Mutations in an antibody Fv directed at a Sphingomonas DUF6973 protein

A loop tryptophan, preceded by an arginine, a lysine and a glycine, marks the site on this DUF6973 domain-containing protein from an unclassified Sphingomonas. All structures and effects described here are computational predictions, untested by experiment.

Target: MTEMENMVRRHPMETYRAWRLAEDSKAAVEERFPREERWNGPGDAYRHLRWNFAMTQSIGKEAAEAYADSHEADGGQPANEREMDLRNNRLGRAMAVDPRFQSLMPDAAAELALRKGWLHGLQR

Starting Fv: VH: QVQLKESGPGILQPSQTLSLTCSFSGFSLSADFVDVSWIRQPSGKGLEWLAHINSYDNKFYNPSLKSRLKISKDTSNNQVFLKITSVDTADTATYYCVQDLPDYWGQGTSVTVSS VL: DIVLTQSPGSLAVSLGQRATISCRASESVSSSTYLFIHWYQQKPGQPPKLLIYRASNRASGIPDRFSGSGSRTDFTLTINPVEADDVATYYCQQSFDFPWTFGAGTKLEIK

Computed backbone of the complex, before any changes:
């Protein structure tokens, strides 16, 4: 049984919220980044951070980490790409519990991280 | 009570390497979201951003000086460093280190490159 | 590089009057969420001090007579009323994209 299947069975509403926030984050990237930046670029980093920030606000840091880790474990990406995604995921969760950022909207947090150069895996 | 203090050689000669140190007190460089920039200002002139290093060891450089700049940090000693190779008189300025979230500036260190 | 053009280069204002300082960016420094323009005050022999961040937010301890406004490429710092302590050089700065850049500065003097 996959990690995601176990999560759906134990916590169906948290899983639904995590999925909805993933879709919102994909939509946010489509609105803000050209197509060539959405895959393995600034848009992808933005999406991972935004998702984890929003999940932490909605279902808490521990649940957000579990869903993000399950997504990366199931993705089949090369190890270096998965490492960058995990770093951006952790960054989003860290921002969401920091008093300086925790009340921001998810897009505001992701934009701030982009402009501060905090996102991992960006080509310059 | 966050304080930043720059230190440097004061005076050096053309072609030498300028080494600057920023020492922090009242805060730890190991904390999340502690970002540091170096900014310089020639006497009577404007401000020029040089380099930036963040908590995640990402580094950014002013492209007009990029080949000459190296920023680094020593988290255990709470210090950030900037090196500028092959200096000339155009590098004469006051050099500031800045933590930009929240916004704290050092008092600056004066550097003169004399012929 | 995003070029910031400040105007005027210098400004003389009577005590109690309004001072207006303009900053124009060579390309937009706005996202859908934020404006990435900041304003600094610098007095001789001192480091710059942050006045306004993200176009319109006063930094901690900055009096209400300092305000900022603008969008996209056109930004304004307003000092109203001007007091003697406001004699300084004012810089705009963008943090939208690396390299971060500053305007050339505007010197404020009292008539």
């Amino acid at each position: 049984m996959t990690e995601m299947e176990n999560m759906v069975r134990r916590h169906p509403m948290e899983t639904y919220r995590a999925w909805r926030l993933a879709e919102d984050s994909k939509a946010a990237v489509e609105e803000r980044f050209p197509r060539e930046e959405r895959w393995n670029g600034p848009g992808d980093a933005y999406r991972h951070l935004r998702w984890n920030f929003a999940m932490t606000q909605s279902i808490g840091k521990e649940a957000a980490e579990a869903y993000a880790d399950s997504h990366e474990a199931d993705g089949g990406q090369p190890a270096n790409e998965r490492e960058m995604d995990l770093r951006n995921n952790r960054l989003g969760r860290a921002m969401a519990v920091d008093p300086r950022f925790q009340s921001l909207m998810p897009d505001a947090a992701a934009e701030l991280a982009l402009r501060k150069g905090w996102l991992h895996g960006l080509q310059r | 009570q966050v304080q930043l203090k720059e230190s440097g050689p004061g005076i050096l000669q053309p072609s030498q390497t300028l080494s600057l140190t920023c020492s922090f007190s009242g805060f730890s460089l190991s904390a999340d979201f502690v970002d540091v920039s170096w900014i310089r200002q020639p006497s009577g002139k404007g401000l020029e951003w040089l380099a930036h290093i963040n908590s995640y060891d990402n580094k950014f450089y002013n492209p007009s000086l990029k080949s000459r700049l190296k920023i680094s940090k020593d988290t255990s000693n709470n210090q950030v460093f900037l090196k500028i190779t092959s200096v000339d008189t155009a590098d004469t300025a006051t050099y500031y280190c800045v933590q930009d979230l929240p916004d704290y500036w050092g008092q600056g260190t004066s550097v003169t490159v004399s012929s | 590089d995003i070029v910031l053009t400040q105007s005027p280069g210098s400004l003389a204002v009577s005590l109690g009057q309004r001072a207006t300082i303009s900053c124009r960016a060579s390309e937009s420094v706005s996202s859908s969420t934020y404006l990435f323009i900041h304003w600094y005050q610098q007095k001789p022999g001192q480091p710059p001090k942050l006045l306004i961040y993200r176009a319109s937010n006063r930094a901690s301890g900055i009096p209400d007579r300092f305000s900022g406004s603008g969008s996209r490429t056109d930004f304004t710092l307003t000092i109203n009323p001007v007091e003697a302590d406001d004699v300084a050089t004012y810089y705009c700065q963008q943090s939208f994209d690396f390299p971060w850049t500053f305007g050339a500065g505007t010197k404020l003097e009292i008539k």

Antibody residues are marked HC (heavy chain) or LC (light chain) and numbered sequentially along each chain; unmarked residues belong to the target. Initially, the HC loops surround W118, while the LC loops meet the helix bearing A108, E111, R115 and K116.

(1) HC N54H replaces a CDR-H2 asparagine that hydrogen-bonds to the G117 backbone and rests against W118. The mutation is predicted to leave the Fv a poorer binder than the starting design and is dropped. No reliable pose emerges, but the larger ring may be unable to reproduce the amide's bond so close to the target backbone.

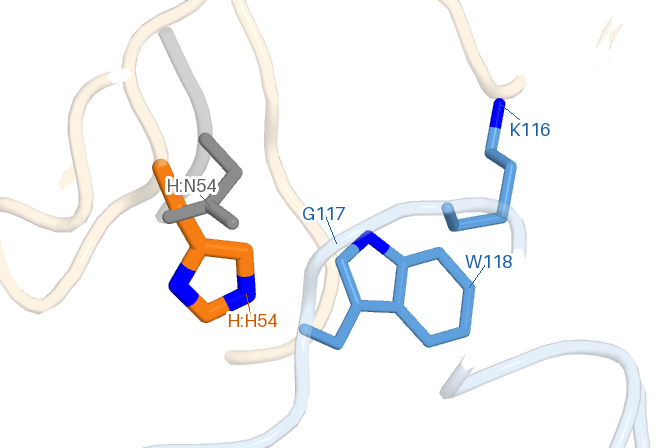
HC N54H beside K116, G117 and W118, with the old side chain gray, the new one orange and target residues blue. Here and below, any dashes link polar atoms that lie close in one sampled model; the discussion ignores those that don't recur across predictions.

(2) HC D35F removes a CDR-H1 aspartate hydrogen-bonded to W118, and HC N58K removes a CDR-H2 asparagine bonded to the G117 backbone. This mutant falls far short of the working design in predicted binding and is discarded. Its placement is uncertain. Both mutations trade short polar groups for larger side chains, and either could disrupt recognition of the loop.

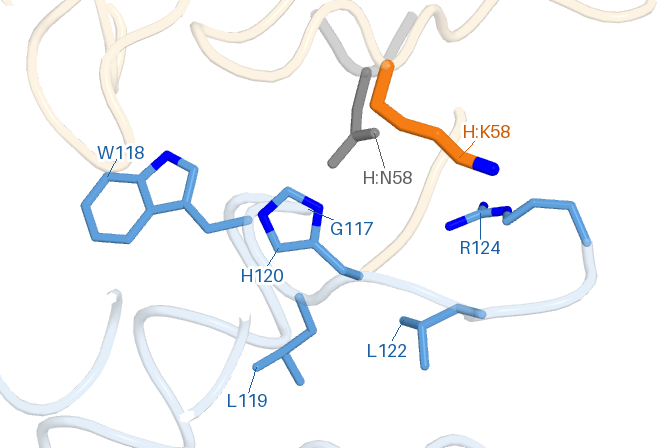
HC N58K, overlaid on the working design's pose, near G117, W118, L119 and H120.

(3) HC F33V shrinks a CDR-H1 residue lying among L91, A94, M95, F101 and W118, while LC Y34Q replaces a CDR-L1 ring touching A108. One would expect this mutant to bind far more weakly than the working design, and it is not kept. No dependable complex is obtained. Valine probably underfills the hydrophobic patch, although the LC mutation may also contribute.

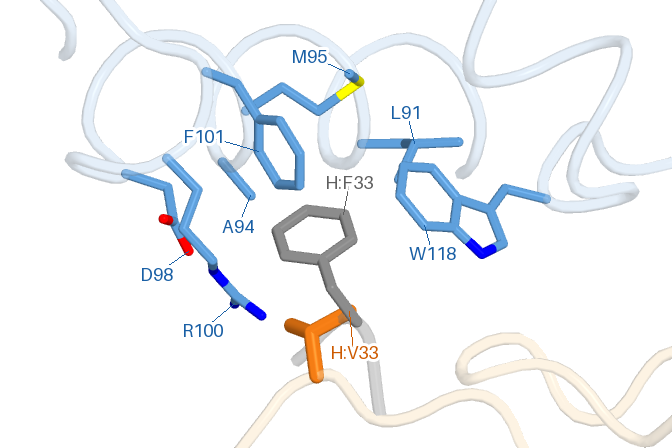
HC F33V, overlaid on the working design's pose, among L91, A94, M95, F101 and W118.

(4) LC L35S puts a small polar residue at a CDR-L1 position with no persistent target contact. The result is predicted to be a better binder and becomes the working design. Serine makes no steady contact either, so the contacts do not explain the gain; an effect on loop conformation is possible.

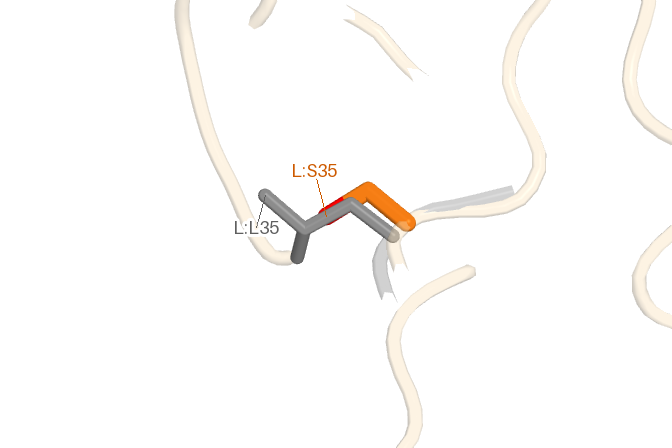
LC L35S, with no target residue near enough to be drawn.

(5) LC S32L exchanges a CDR-L1 serine, currently hydrogen-bonded to E111, for a hydrophobic residue. The mutant roughly matches the working design in computed binding, and serine is retained. Leucine lies against E31 and R32, suggesting that new packing offsets the lost hydrogen bond.

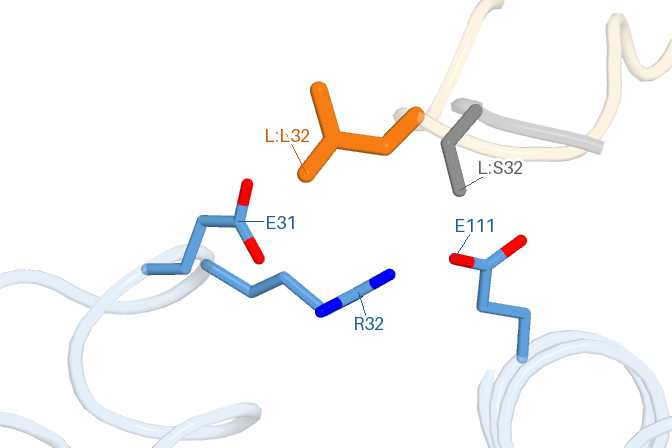
LC S32L with E31, R32 and E111.

(6) LC F96Q alters a CDR-L3 phenylalanine that lies against R115 and hydrogen-bonds to it through its own backbone. Binding is expected to be much weaker than for the working design, so the mutation is rejected. The mutant cannot be placed with confidence. Since glutamine could offer the same backbone bond, the likelier loss is the ring, a flat surface well suited to arginine.

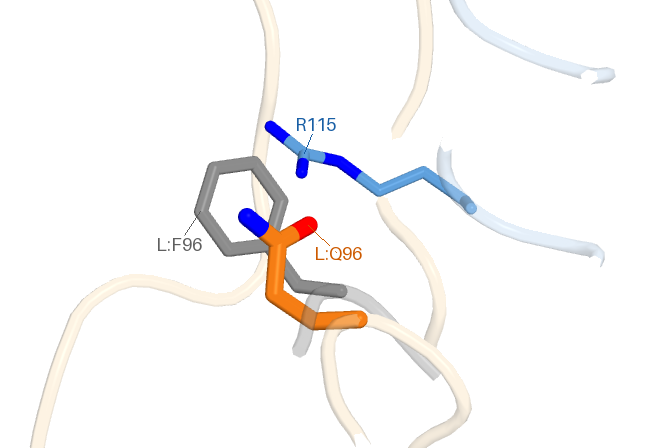
LC F96Q beside R115.

(7) LC F98D introduces an acid where a CDR-L3 ring covers K116 and G117. This is predicted to make a far poorer binder, and the working design stands. No trustworthy pose is found. Aspartate might seem suited to a nearby lysine, but its charge apparently cannot replace the ring's packing.

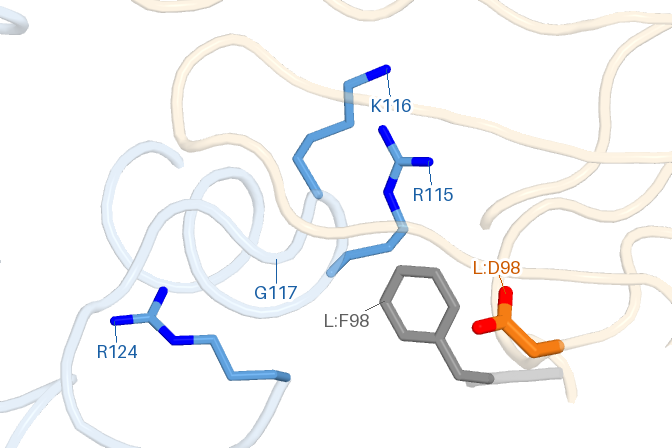
LC F98D near R115, K116, G117 and R124.

(8) HC Y56T shortens a CDR-H2 residue contacting L91, W118 and H120, and LC S95Y enlarges a CDR-L3 residue that grazes R115. The pair performs about as well as the working design in modelled binding and is not adopted. Threonine keeps the same neighbors and adds a hydrogen bond to the W118 backbone, while LC Y95 and LC W100 now meet K116. Both mutations may be tolerated, or their effects may cancel.

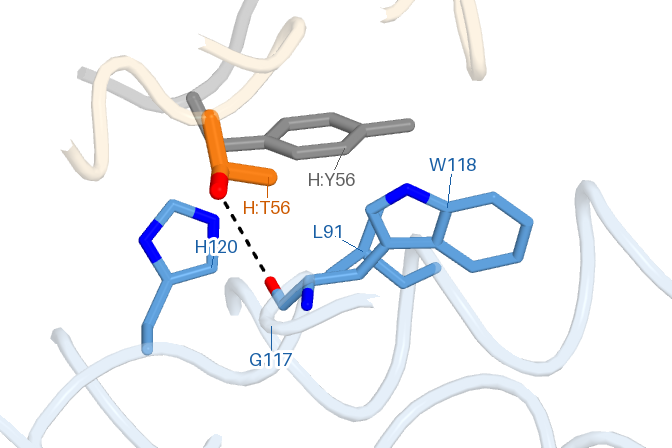
HC Y56T with L91, G117, W118 and H120.

(9) HC H52Q in CDR-H2 and LC W100Q in CDR-L3 replace rings that only brush K116 and R115, respectively. One would expect tighter binding from this mutant than from the working design, and both mutations are carried forward. HC Q52 still just reaches K116, and LC Q100 has no lasting target contact. The contacts leave the improvement unexplained, and neither mutation can be credited alone.

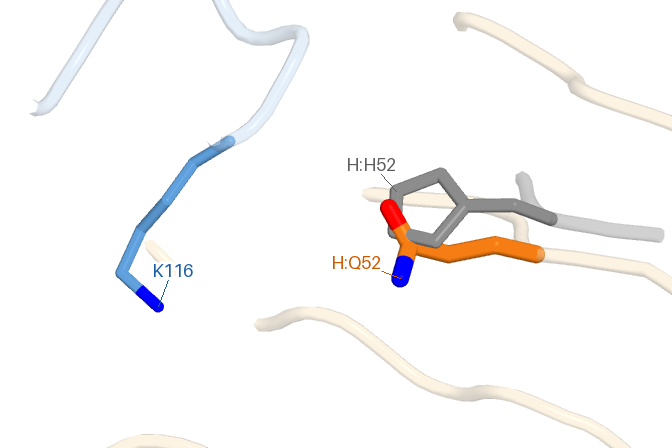
HC H52Q beside K116.

(10) LC F98L substitutes an aliphatic side chain for the ring over K116 and G117. Against the working design, it is predicted to yield a much poorer binder and is set aside. Leucine holds no steady contact. Two interactions present in the working design also vanish, HC F33 against D98 and the salt bridge from LC D97 to R115, although HC D32 gains a bridge to R90. Hydrophobicity alone seems insufficient without the ring's reach and shape.

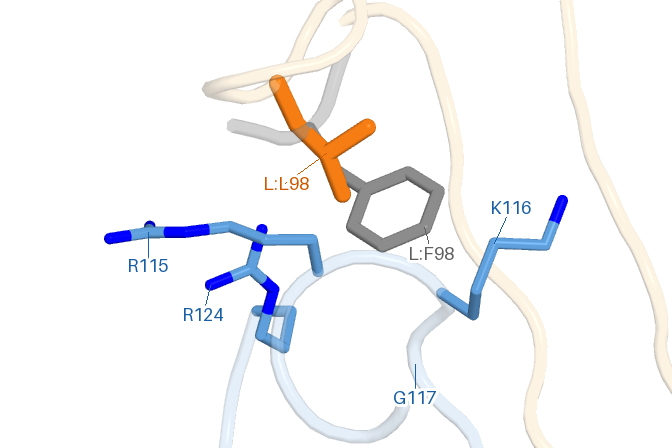
LC F98L near R115, K116, G117 and R124.

(11) HC L101I changes a CDR-H3 leucine that touches F101 and W118 and bonds through its backbone to R100; LC F98Y adds a hydroxyl to the ring on K116 and G117. The mutant underperforms the working design in predicted binding and is dropped. Isoleucine keeps both aromatic neighbors and reaches K116 but loses the R100 bond. Tyrosine only skims R115, K116 and G117, and the LC D97 bridge to R115 is lost. The hydroxyl may unseat the ring, though its effect is not isolated.

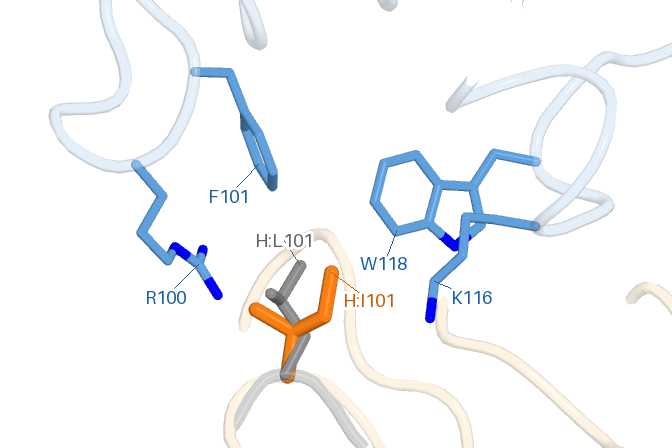
HC L101I with R100, F101, K116 and W118.

(12) HC Q52W enlarges a residue in marginal contact with K116, and HC L101Q puts a polar amide in place of the leucine beside R100, F101 and W118. Weaker binding is expected, and the working design is unchanged. The new tryptophan presses on G117 and W118, while the glutamine scarcely reaches R100, F101 and K116. HC D35 loses its bond and packing with W118, and HC N54 its bond to G117. Crowding by the indole, loss of the leucine's nonpolar surface, or both could be responsible.

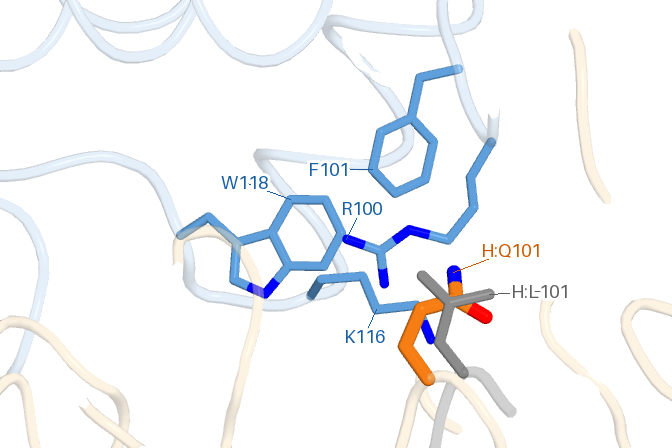
HC L101Q with R100, F101, K116 and W118.

(13) LC S31G removes a CDR-L1 side chain resting on E111. The mutation is predicted to give a better binder and joins the working design. Glycine itself hardly meets E111, but the backbones of LC S32 and LC Y34 now hydrogen-bond to that glutamate, while HC L101 loses its backbone bond to R100. Glycine's small size and flexibility plausibly let the loop turn its amides toward the carboxylate.

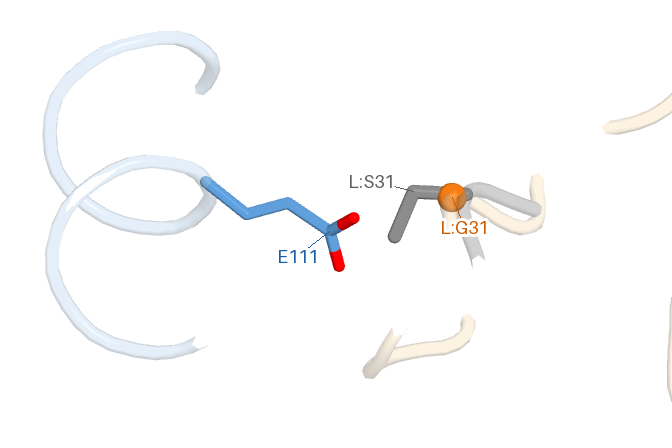
LC S31G beside E111.

(14) LC G31F installs a large ring at the same position, where glycine lightly touches E111. This mutant trails the working design by a wide margin in computed binding, so glycine stays. Phenylalanine contacts D107 and E111, LC Y34 reaches L104, and HC D32 and HC D35 form salt bridges with R90 and K116, respectively. However, LC S32 loses its bond to R32 and its backbone bond to E111, and HC F33 leaves D98. The bulk probably displaces the loop at a cost the added contacts do not repay.

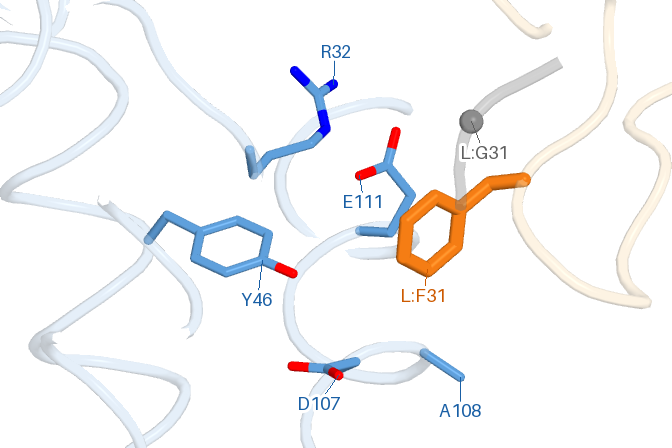
LC G31F among R32, Y46, D107, A108 and E111.

(15) HC D100Q neutralizes the CDR-H3 aspartate paired with K116, and LC F98L replaces the ring over K116 and G117. One would expect the mutant to bind more weakly than the working design, and it is not retained. A backbone hydrogen bond links HC Q100 to K116, HC D35 takes over the salt bridge, and LC L98 again lacks steady contact. HC D35, HC N54 and HC L101 all lose their packing against W118. LC F98L was damaging alone in mutant 10 and could account for the decline, leaving the effect of HC D100Q unresolved.

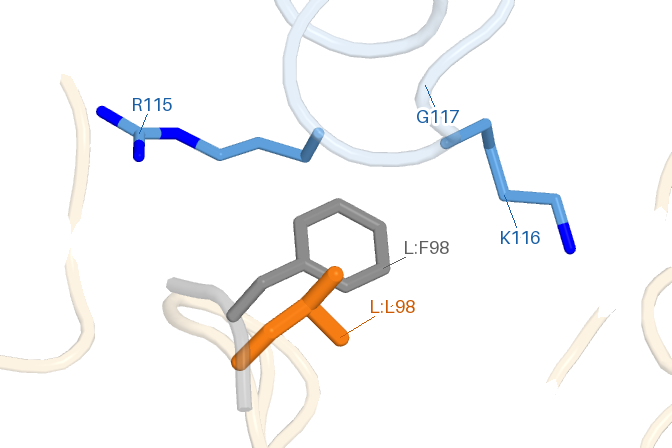
LC F98L near R115, K116 and G117.

The best design is mutant 13, which combines HC H52Q with LC S31G, LC L35S and LC W100Q. It has a confidently modelled interface and is predicted to bind far better than the starting Fv.

Final Fv: VH: QVQLKESGPGILQPSQTLSLTCSFSGFSLSADFVDVSWIRQPSGKGLEWLAQINSYDNKFYNPSLKSRLKISKDTSNNQVFLKITSVDTADTATYYCVQDLPDYWGQGTSVTVSS VL: DIVLTQSPGSLAVSLGQRATISCRASESVSGSTYSFIHWYQQKPGQPPKLLIYRASNRASGIPDRFSGSGSRTDFTLTINPVEADDVATYYCQQSFDFPQTFGAGTKLEIK

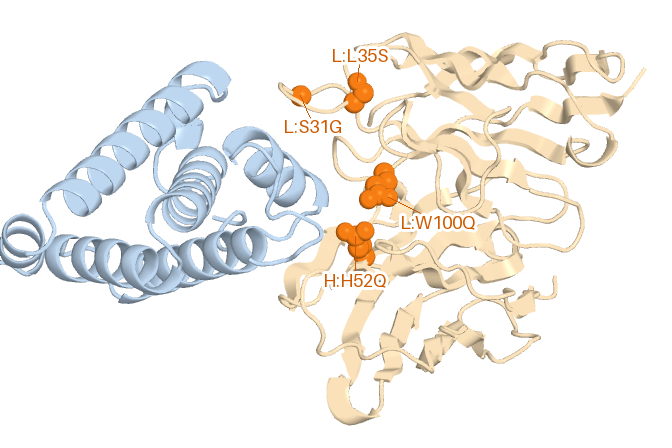
The final complex, with the target pale blue, the Fv pale orange and side chains that differ from the start as orange spheres.

Around W118, the predictions favor a large hydrophobic ring at HC 33 facing L91, A94, M95 and F101, and a nonpolar residue such as leucine at HC 101. They also favor short polar groups: HC D35 bonding to W118, HC N54 and HC N58 bonding to the loop backbone, and HC D100 pairing with K116. Except at HC 54, these preferences are inferred from contacts and paired mutations.

Along the helix, the clearest preference is for phenylalanine at LC 96 against R115 and at LC 98 against K116 and G117, with LC D97 between them forming a salt bridge to R115. Glycine is favored at LC 31, where it appears to let the CDR-L1 backbone engage E111. LC 32, and possibly HC 56, allow some variation, and smaller or polar residues can help at positions with little direct contact. The predictions disfavor replacing either CDR-L3 phenylalanine, adding bulk at LC 31, or enlarging the polar residues that meet G117 and W118.